Shaping a nanobody against a Flavonifractor protein

The target is a peptidoglycan binding-like domain-containing protein from Flavonifractor, or possibly one domain of it.

Target sequence: MYDWTPIPPGGRSAALQPAQAMFLELSQVLNGPQPGPVDGRHSGTSIQNVLWLQRMLGQAQTGVLDGPLFFRLAHLHRLCRRCGGT

Starting nanobody: QVQLVESGGGSVQAGGSLRLSCAASGQTSSVELYGWFRQAPGKEREGVAALMVEFDVAYYADSVKGRFTVSLDNAKNTVYLQMNSLKPEDTALYYCAATDDIPPDPPTASDFDYWGQGTQVTVSA

In silico complex, binder last:
């Protein structure tokens, strides 16, 4: 079983940067996610985007980015990329 | 159609290091996810590491976190598994795997379409 150190609100991790990049790209095609910095700091828009994803998935809105949620985000991002392509 | 060939296995004393290689060929531009799996005798195949190609994001089994590192050399289409601080319980046949999709949950063996034949790693006490 894979494990990922959870990133709570207020946390800081380089591992957050790929997630922030995915949210930035999603914000260009979806109304829920908002554009924000890709800086590894889990504050402001970063927290709001995780809360949005948790709400969309019917999960508890903790604002914590963990491994399972990261894969759900990556899956959504890939789906939107395929839908947006030719 | 992706072909995967593992190499770099061998025997090592506990505490030692090995680097496994997985050479990918064929339609490698379509690969979204690489994985390393291992299977010890009498046990089920278990995930060791996964690498998401687009963002170069790695995910590790708890038992290897901090000791193993997965990486990709895009120019050579080769995935590496650097294994440090090896323990006897790391003894297994190690497999490289690939797929063209990203599953919604942390990946299991069933999520991968392409597999290598494996390379043996043996760690002596």
């Amino acid at each position: 079983m894979y494990d990922w150190t959870p990133i709570p609100p207020g946390g800081r991790s380089a591992a957050l940067q790929p997630a922030q990049a995915m949210f930035l790209e999603l914000s260009q095609v979806l109304n829920g996610p908002q554009p924000g910095p890709v800086d590894g700091r889990h504050s402001g828009t970063s927290i709001q985007n995780v809360l949005w994803l948790q709400r969309m998935l019917g999960q508890a809105q903790t604002g914590v980015l963990d491994g399972p949620l990261f894969f759900r985000l990556a899956h959504l991002h890939r789906l939107c990329r395929r839908c947006g392509g030719t | 159609q992706v072909q995967l060939v593992e190499s770099g296995g061998g025997s090592v004393q506990a505490g030692g290091s090995l680097r496994l290689s997985c050479a990918a060929s064929g339609q490698t531009s379509s690969v979204e996810l690489y994985g390393w799996f291992r299977q010890a005798p009498g046990k089920e195949r278990e995930g060791v590491a996964a690498l998401m190609v687009e963002f170069d994001v790695a995910y590790y089994a708890d038992s290897v976190k901090g000791r193993f590192t997965v990486s990709l050399d895009n120019a050579k289409n080769t995935v590496y598994l650097q294994m440090n601080s090896l323990k006897p319980e790391d003894t297994a046949l190690y497999y490289c795997a690939a797929t063209d999709d990203i599953p919604p949950d942390p990946p299991t063996a069933s999520d991968f379409d392409y597999w290598g034949q494996g390379t043996q790693v043996t760690v002596s006490a």

The target's site combines an N-terminal loop (Met1 to Trp4), a helical stretch from Pro18 to Glu25, and a helical surface running from Gly67 past Phe70 and Phe71 to Arg78, Arg81 and Arg82. Numbering is sequential along each chain, not by an antibody scheme.

Every structure, gain, loss and tie here is computed, not measured. Each trial changes the nanobody and is compared with the incumbent, the best design so far.

How would Ala50Ile + Met52Arg + Pro104Ile change the interaction? Result: it is predicted to weaken. The variant cannot be placed reliably. Previously, CDR2's Ala50 met target Tyr2, Met52 met target Phe70, Phe71 and Ala74, and CDR3's Pro104 met target His75. Arginine may suit that greasy patch poorly, but no change is isolated.

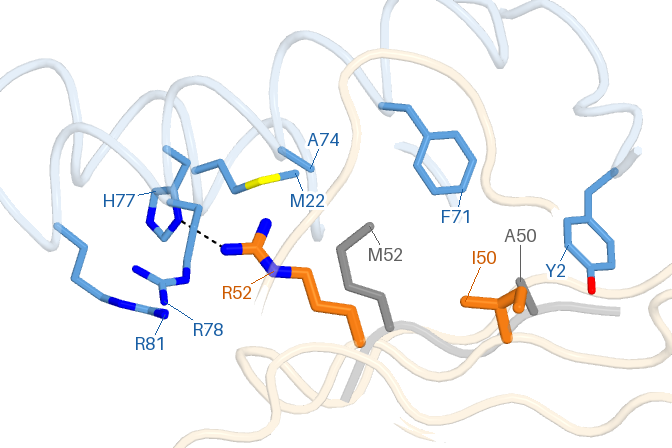
Met52Arg and Ala50Ile near target Tyr2, Phe71 and Ala74, with old side chains gray, new ones orange and target residues blue. Each close-up shows one of several predicted models, with close polar atoms joined by dashes; some don't hold up in repeat predictions, and the text doesn't count them.

Does Glu54Ile bind more tightly or more loosely? Result: neither, by prediction, so the incumbent stays. This CDR2 position trades a salt bridge with target Arg81 for nonpolar contact with it, suggesting the charge is dispensable.

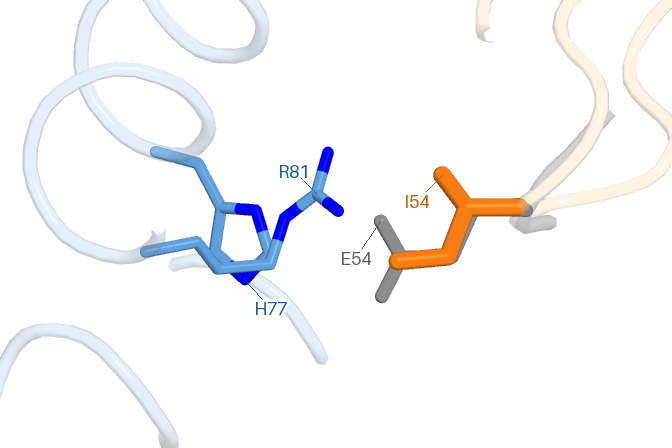
Glu54Ile with target His77 and Arg81.

Does Ile102Gln + Pro103Phe + Pro106Ile retain less affinity? Result: yes, far less is predicted. In the incumbent's CDR3, Ile102 lies against target Ala74 and Arg78, Pro103 grazes target Phe71 and His75, and Pro106 meets target Tyr2, Pro68 and Phe71. The variant's placement is too uncertain to show what replaces these contacts.

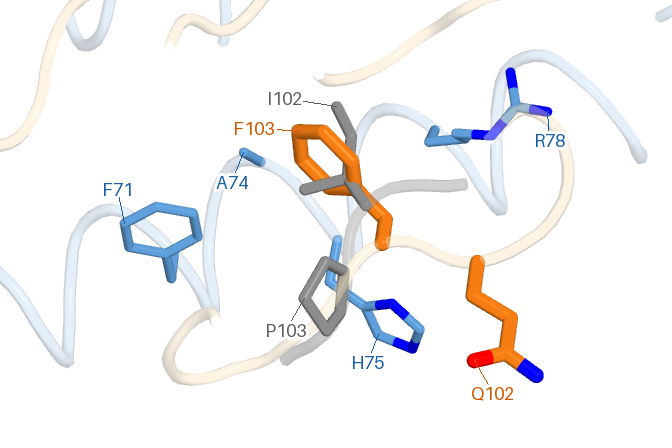
Ile102Gln and Pro103Phe, laid onto the earlier design's pose, with target Phe71, Ala74, His75 and Arg78.

Is Pro103Thr alone a stronger binder? Result: no, it is modelled as far weaker, and no dependable pose emerges. Since Pro103 hardly contacts the target, its ring probably matters by restraining the shape of CDR3.

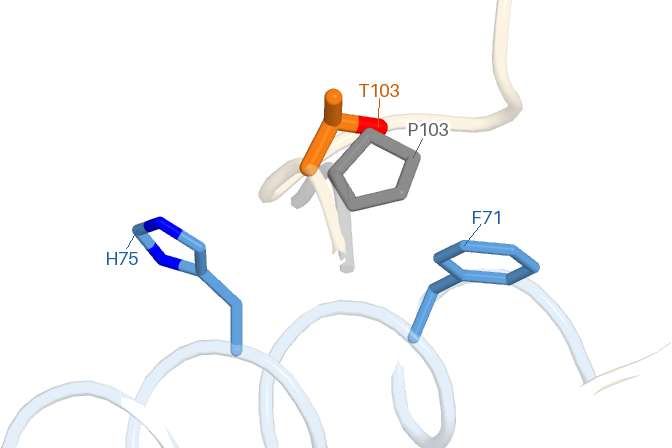
Pro103Thr with target Phe71 and His75.

Does Glu54Ser + Tyr59Gln + Pro104Thr gain affinity? Result: no, predicted affinity falls. CDR2's Tyr59 had rested against target Tyr2, Trp4, Gly67 and Phe71, a surface that polar glutamine may suit less well. With the pose uncertain and positions 54 and 104 also altered, the cause stays open.

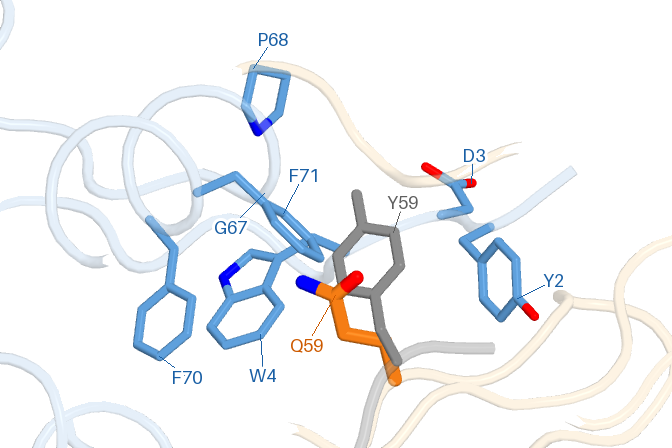
Tyr59Gln with target Tyr2, Trp4, Gly67 and Phe71.

How would Asp100Asn + Asp105His + Pro106Tyr change the interaction? Result: it is predicted to strengthen, making this the incumbent. In CDR3, Asn100 keeps the backbone hydrogen bond to target Arg78, and His105 only brushes target Phe71. Tyr106 retains proline's contacts, reaches target Trp4 and Gly67, and hydrogen-bonds to Trp4's backbone. Two negative charges also disappear, so no single change can claim the gain.

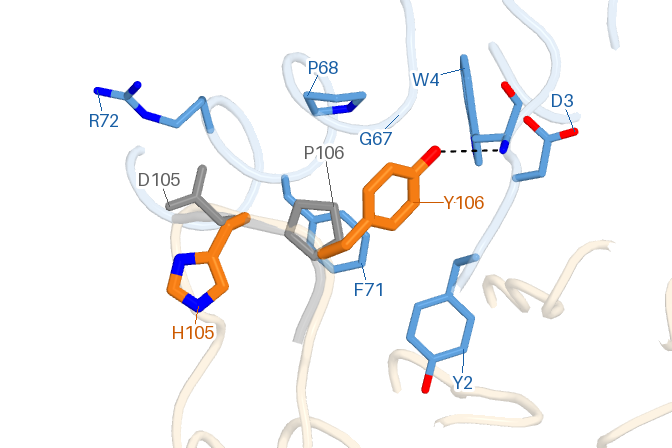
Pro106Tyr and Asp105His with target Tyr2, Trp4, Pro68, Phe71 and Arg72.

Does Phe55Met bind more tightly or more loosely? Result: more loosely, in the model. CDR2's Phe55 spans target Pro18, Ala21, Met22 and His77, whereas methionine reaches only Met22. A broad ring seems to cover this patch better than a flexible chain.

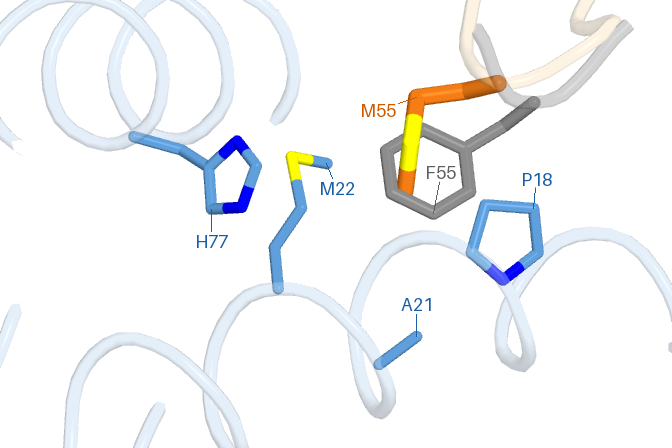
Phe55Met with target Pro18, Ala21, Met22 and His77.

Does Tyr106Ser retain less affinity? Result: no, about the same is expected, and the incumbent stays. Serine keeps only target Phe71 and loses the hydrogen bond to target Trp4, so tyrosine's wide reach appears to be worth little.

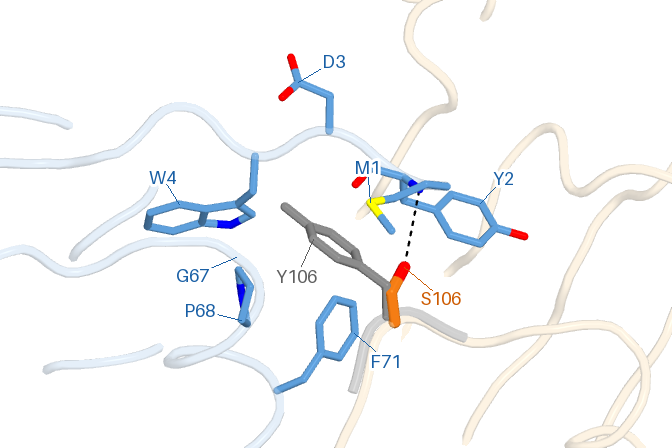
Tyr106Ser with target Tyr2, Trp4, Pro68 and Phe71.

Is Tyr106His a stronger binder? Result: no, it is predicted to be weaker. Histidine keeps target Tyr2 and Phe71 but gives up Trp4, Gly67 and Pro68. Serine loses more without penalty, so these contacts do not explain the drop.

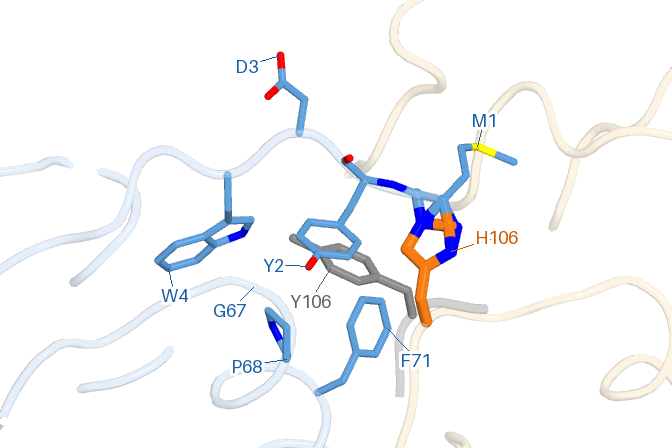
Tyr106His with target Tyr2, Trp4, Pro68 and Phe71.

Does Asn100Thr + Ile102Leu + His105Glu gain affinity? Result: no, computed affinity drops sharply. The incumbent's Asn100 and Ile102 make backbone hydrogen bonds to target Arg78 and His75, while His105 sits at the fringe. The changes might disturb the loop, but the variant has no trustworthy pose to confirm it.

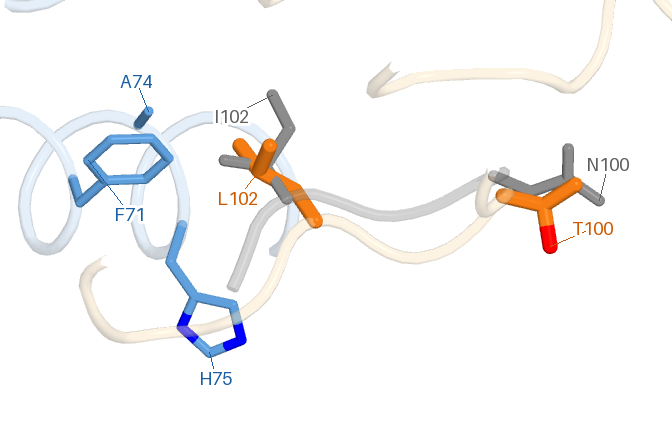
Ile102Leu and Asn100Thr with target Phe71, Ala74 and His75.

How would Ile102Arg change the interaction? Result: hardly at all, by prediction, so isoleucine stays. Arginine preserves the backbone bond to target His75 and adds hydrogen bonds to target His77 and the Ala74 backbone. Its closeness to positive target Arg81, and the lost salt bridge from binder Glu32 to that residue, may cancel the benefit.

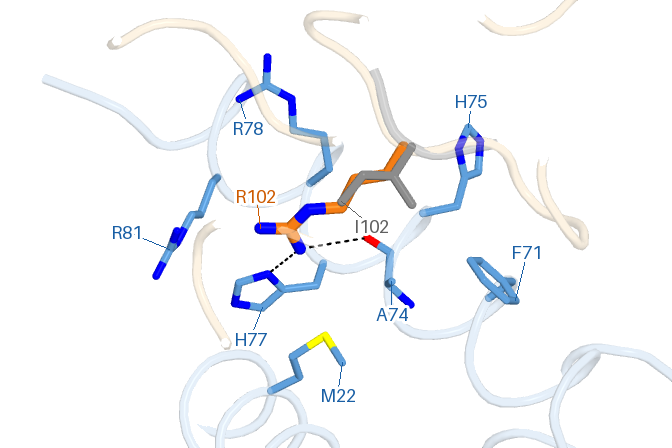
Ile102Arg with target Ala74, His75, His77, Arg78 and Arg81.

Does Glu54His bind more tightly or more loosely? Result: more tightly, the model says, and it becomes the incumbent. Glutamate paired with target Arg81 but sat near negative target Glu25. Histidine lies against Arg81 and hydrogen-bonds to Glu25. Isoleucine also removed the charge yet only tied, so the polar ring may be what helps.

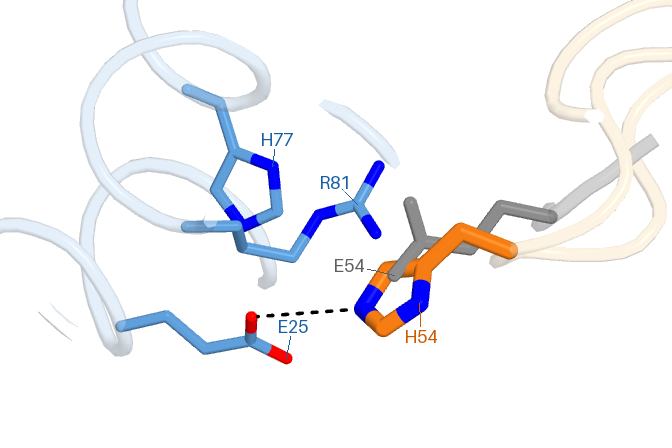
Glu54His with target Glu25, His77 and Arg81.

Does reverting with Tyr106Pro retain less affinity? Result: no, predicted affinity is about equal, and tyrosine stays. Proline keeps target Pro68 and Phe71 while releasing Tyr2, Trp4 and Gly67. This hints that the earlier joint gain owed more to Asn100 or His105.

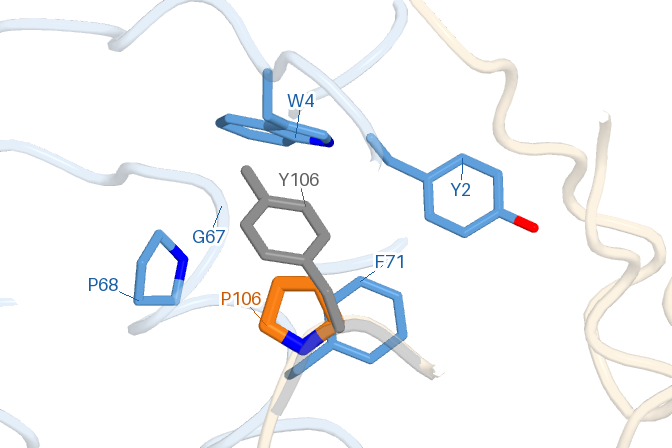
Tyr106Pro with target Tyr2, Trp4, Pro68 and Phe71.

Is Glu32Leu a stronger binder? Result: no, it is predicted to be far weaker. CDR1's Glu32 forms salt bridges with target Arg78 and Arg81. Leucine still touches Arg78 but cannot pair with either charge, and the pose shifts. The acid probably anchors the nanobody.

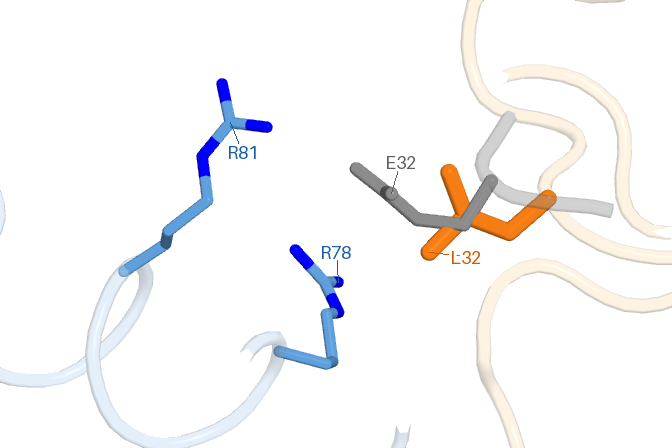
Glu32Leu with target Arg78 and Arg81.

Does Tyr59Trp + Pro103Asp + Tyr106Phe gain affinity? Result: no, a large loss is predicted. Both tyrosines had met target Tyr2, Trp4 and Phe71, and the new contacts cannot be modelled reliably. Losing Pro103 might suffice, given the threonine result.

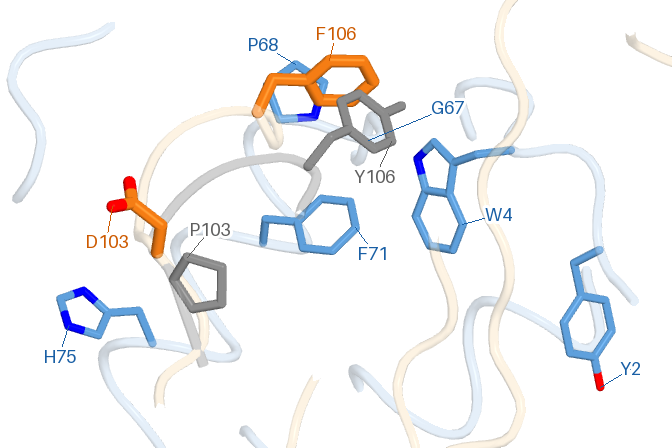
Tyr106Phe and Pro103Asp with target Tyr2, Trp4, Phe71 and His75.

How would Ile102Leu + Pro103Arg + Tyr106Trp change the interaction? Result: it is expected to weaken greatly. No credible placement shows whether leucine still meets target Ala74 and Arg78, or tryptophan the patch around target Tyr2. Removing Pro103 is again a suspect, though not isolated here.

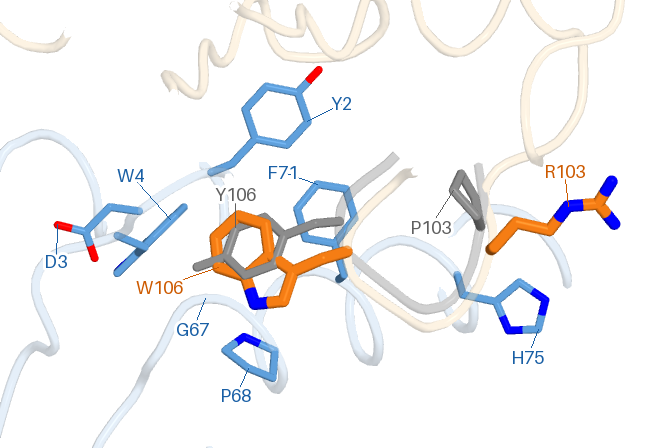
Tyr106Trp and Pro103Arg with target Tyr2, Trp4, Phe71 and His75.

Does Ile102Pro bind more tightly or more loosely? Result: far more loosely, by prediction. Proline touches target Arg78 but loses target Ala74 and the backbone bond to His75. Binder Glu32 and Asn100 also lose their bonds to Arg78. Proline lacks a backbone NH, which may explain why it is costly where arginine is tolerated.

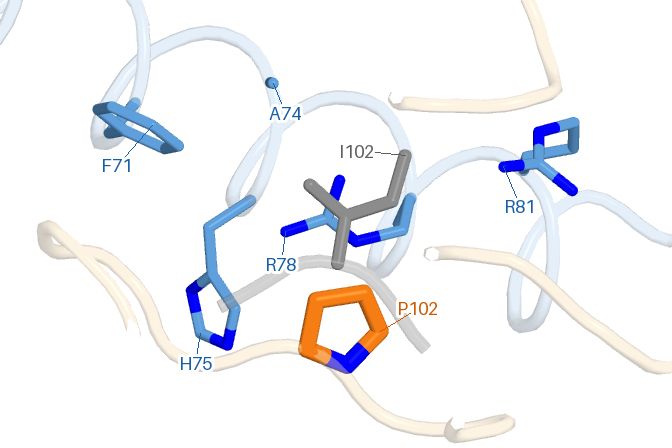
Ile102Pro with target Ala74, His75 and Arg78.

Does Tyr59Ile retain less affinity? Result: no, it is predicted to hold more, and becomes the incumbent. Isoleucine keeps target Tyr2 and Phe71 but releases Trp4 and Phe70. Meanwhile, binder Val57 gains target Phe70 and binder Ile102 gains target Phe71, so a compact hydrophobic side chain may let other residues settle closer.

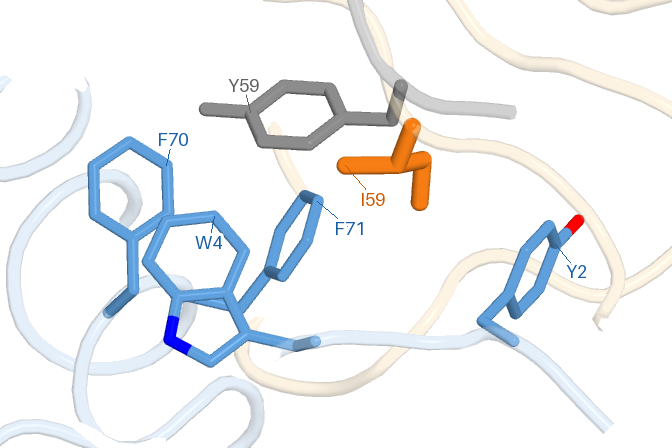
Tyr59Ile with target Tyr2, Trp4, Phe70 and Phe71.

The best design overall carries Glu54His + Tyr59Ile + Asp100Asn + Asp105His + Pro106Tyr. It is predicted to bind far better than the start, with a confidently modelled interface.

Final nanobody: QVQLVESGGGSVQAGGSLRLSCAASGQTSSVELYGWFRQAPGKEREGVAALMVHFDVAIYADSVKGRFTVSLDNAKNTVYLQMNSLKPEDTALYYCAATNDIPPHYPTASDFDYWGQGTQVTVSA

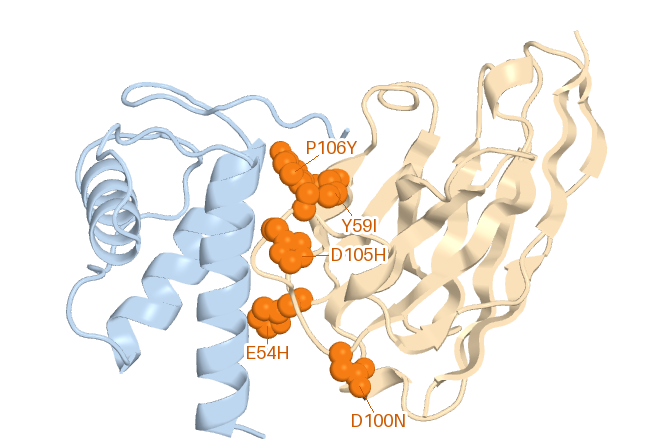
The final complex, with the target pale blue, the binder pale orange and side chains that differ from the start as orange spheres.

What does this target want? At its arginines, the predictions favor acid: binder Glu32 pairs with Arg78 and Arg81, and binder Asp101, never varied, with Arg78 and Arg82. Between target Glu25 and Arg81 they prefer histidine at binder position 54, although its hydrogen bond to Glu25 is absent from the final model.

On the nonpolar surfaces, they favor aromatic binder Phe55 over target Pro18, Ala21, Met22 and His77, and compact binder Ile59 against target Tyr2 and Phe71. In CDR3 they favor Pro103, a residue at 102 that preserves the backbone bond to target His75, and Asn100 with His105, whose effects were never separated. Binder position 106 accepts tyrosine, serine or proline.

The predictions argue against replacing the binder's Pro103, removing the charge at 32, or placing methionine at 55, proline at 102 or histidine at 106.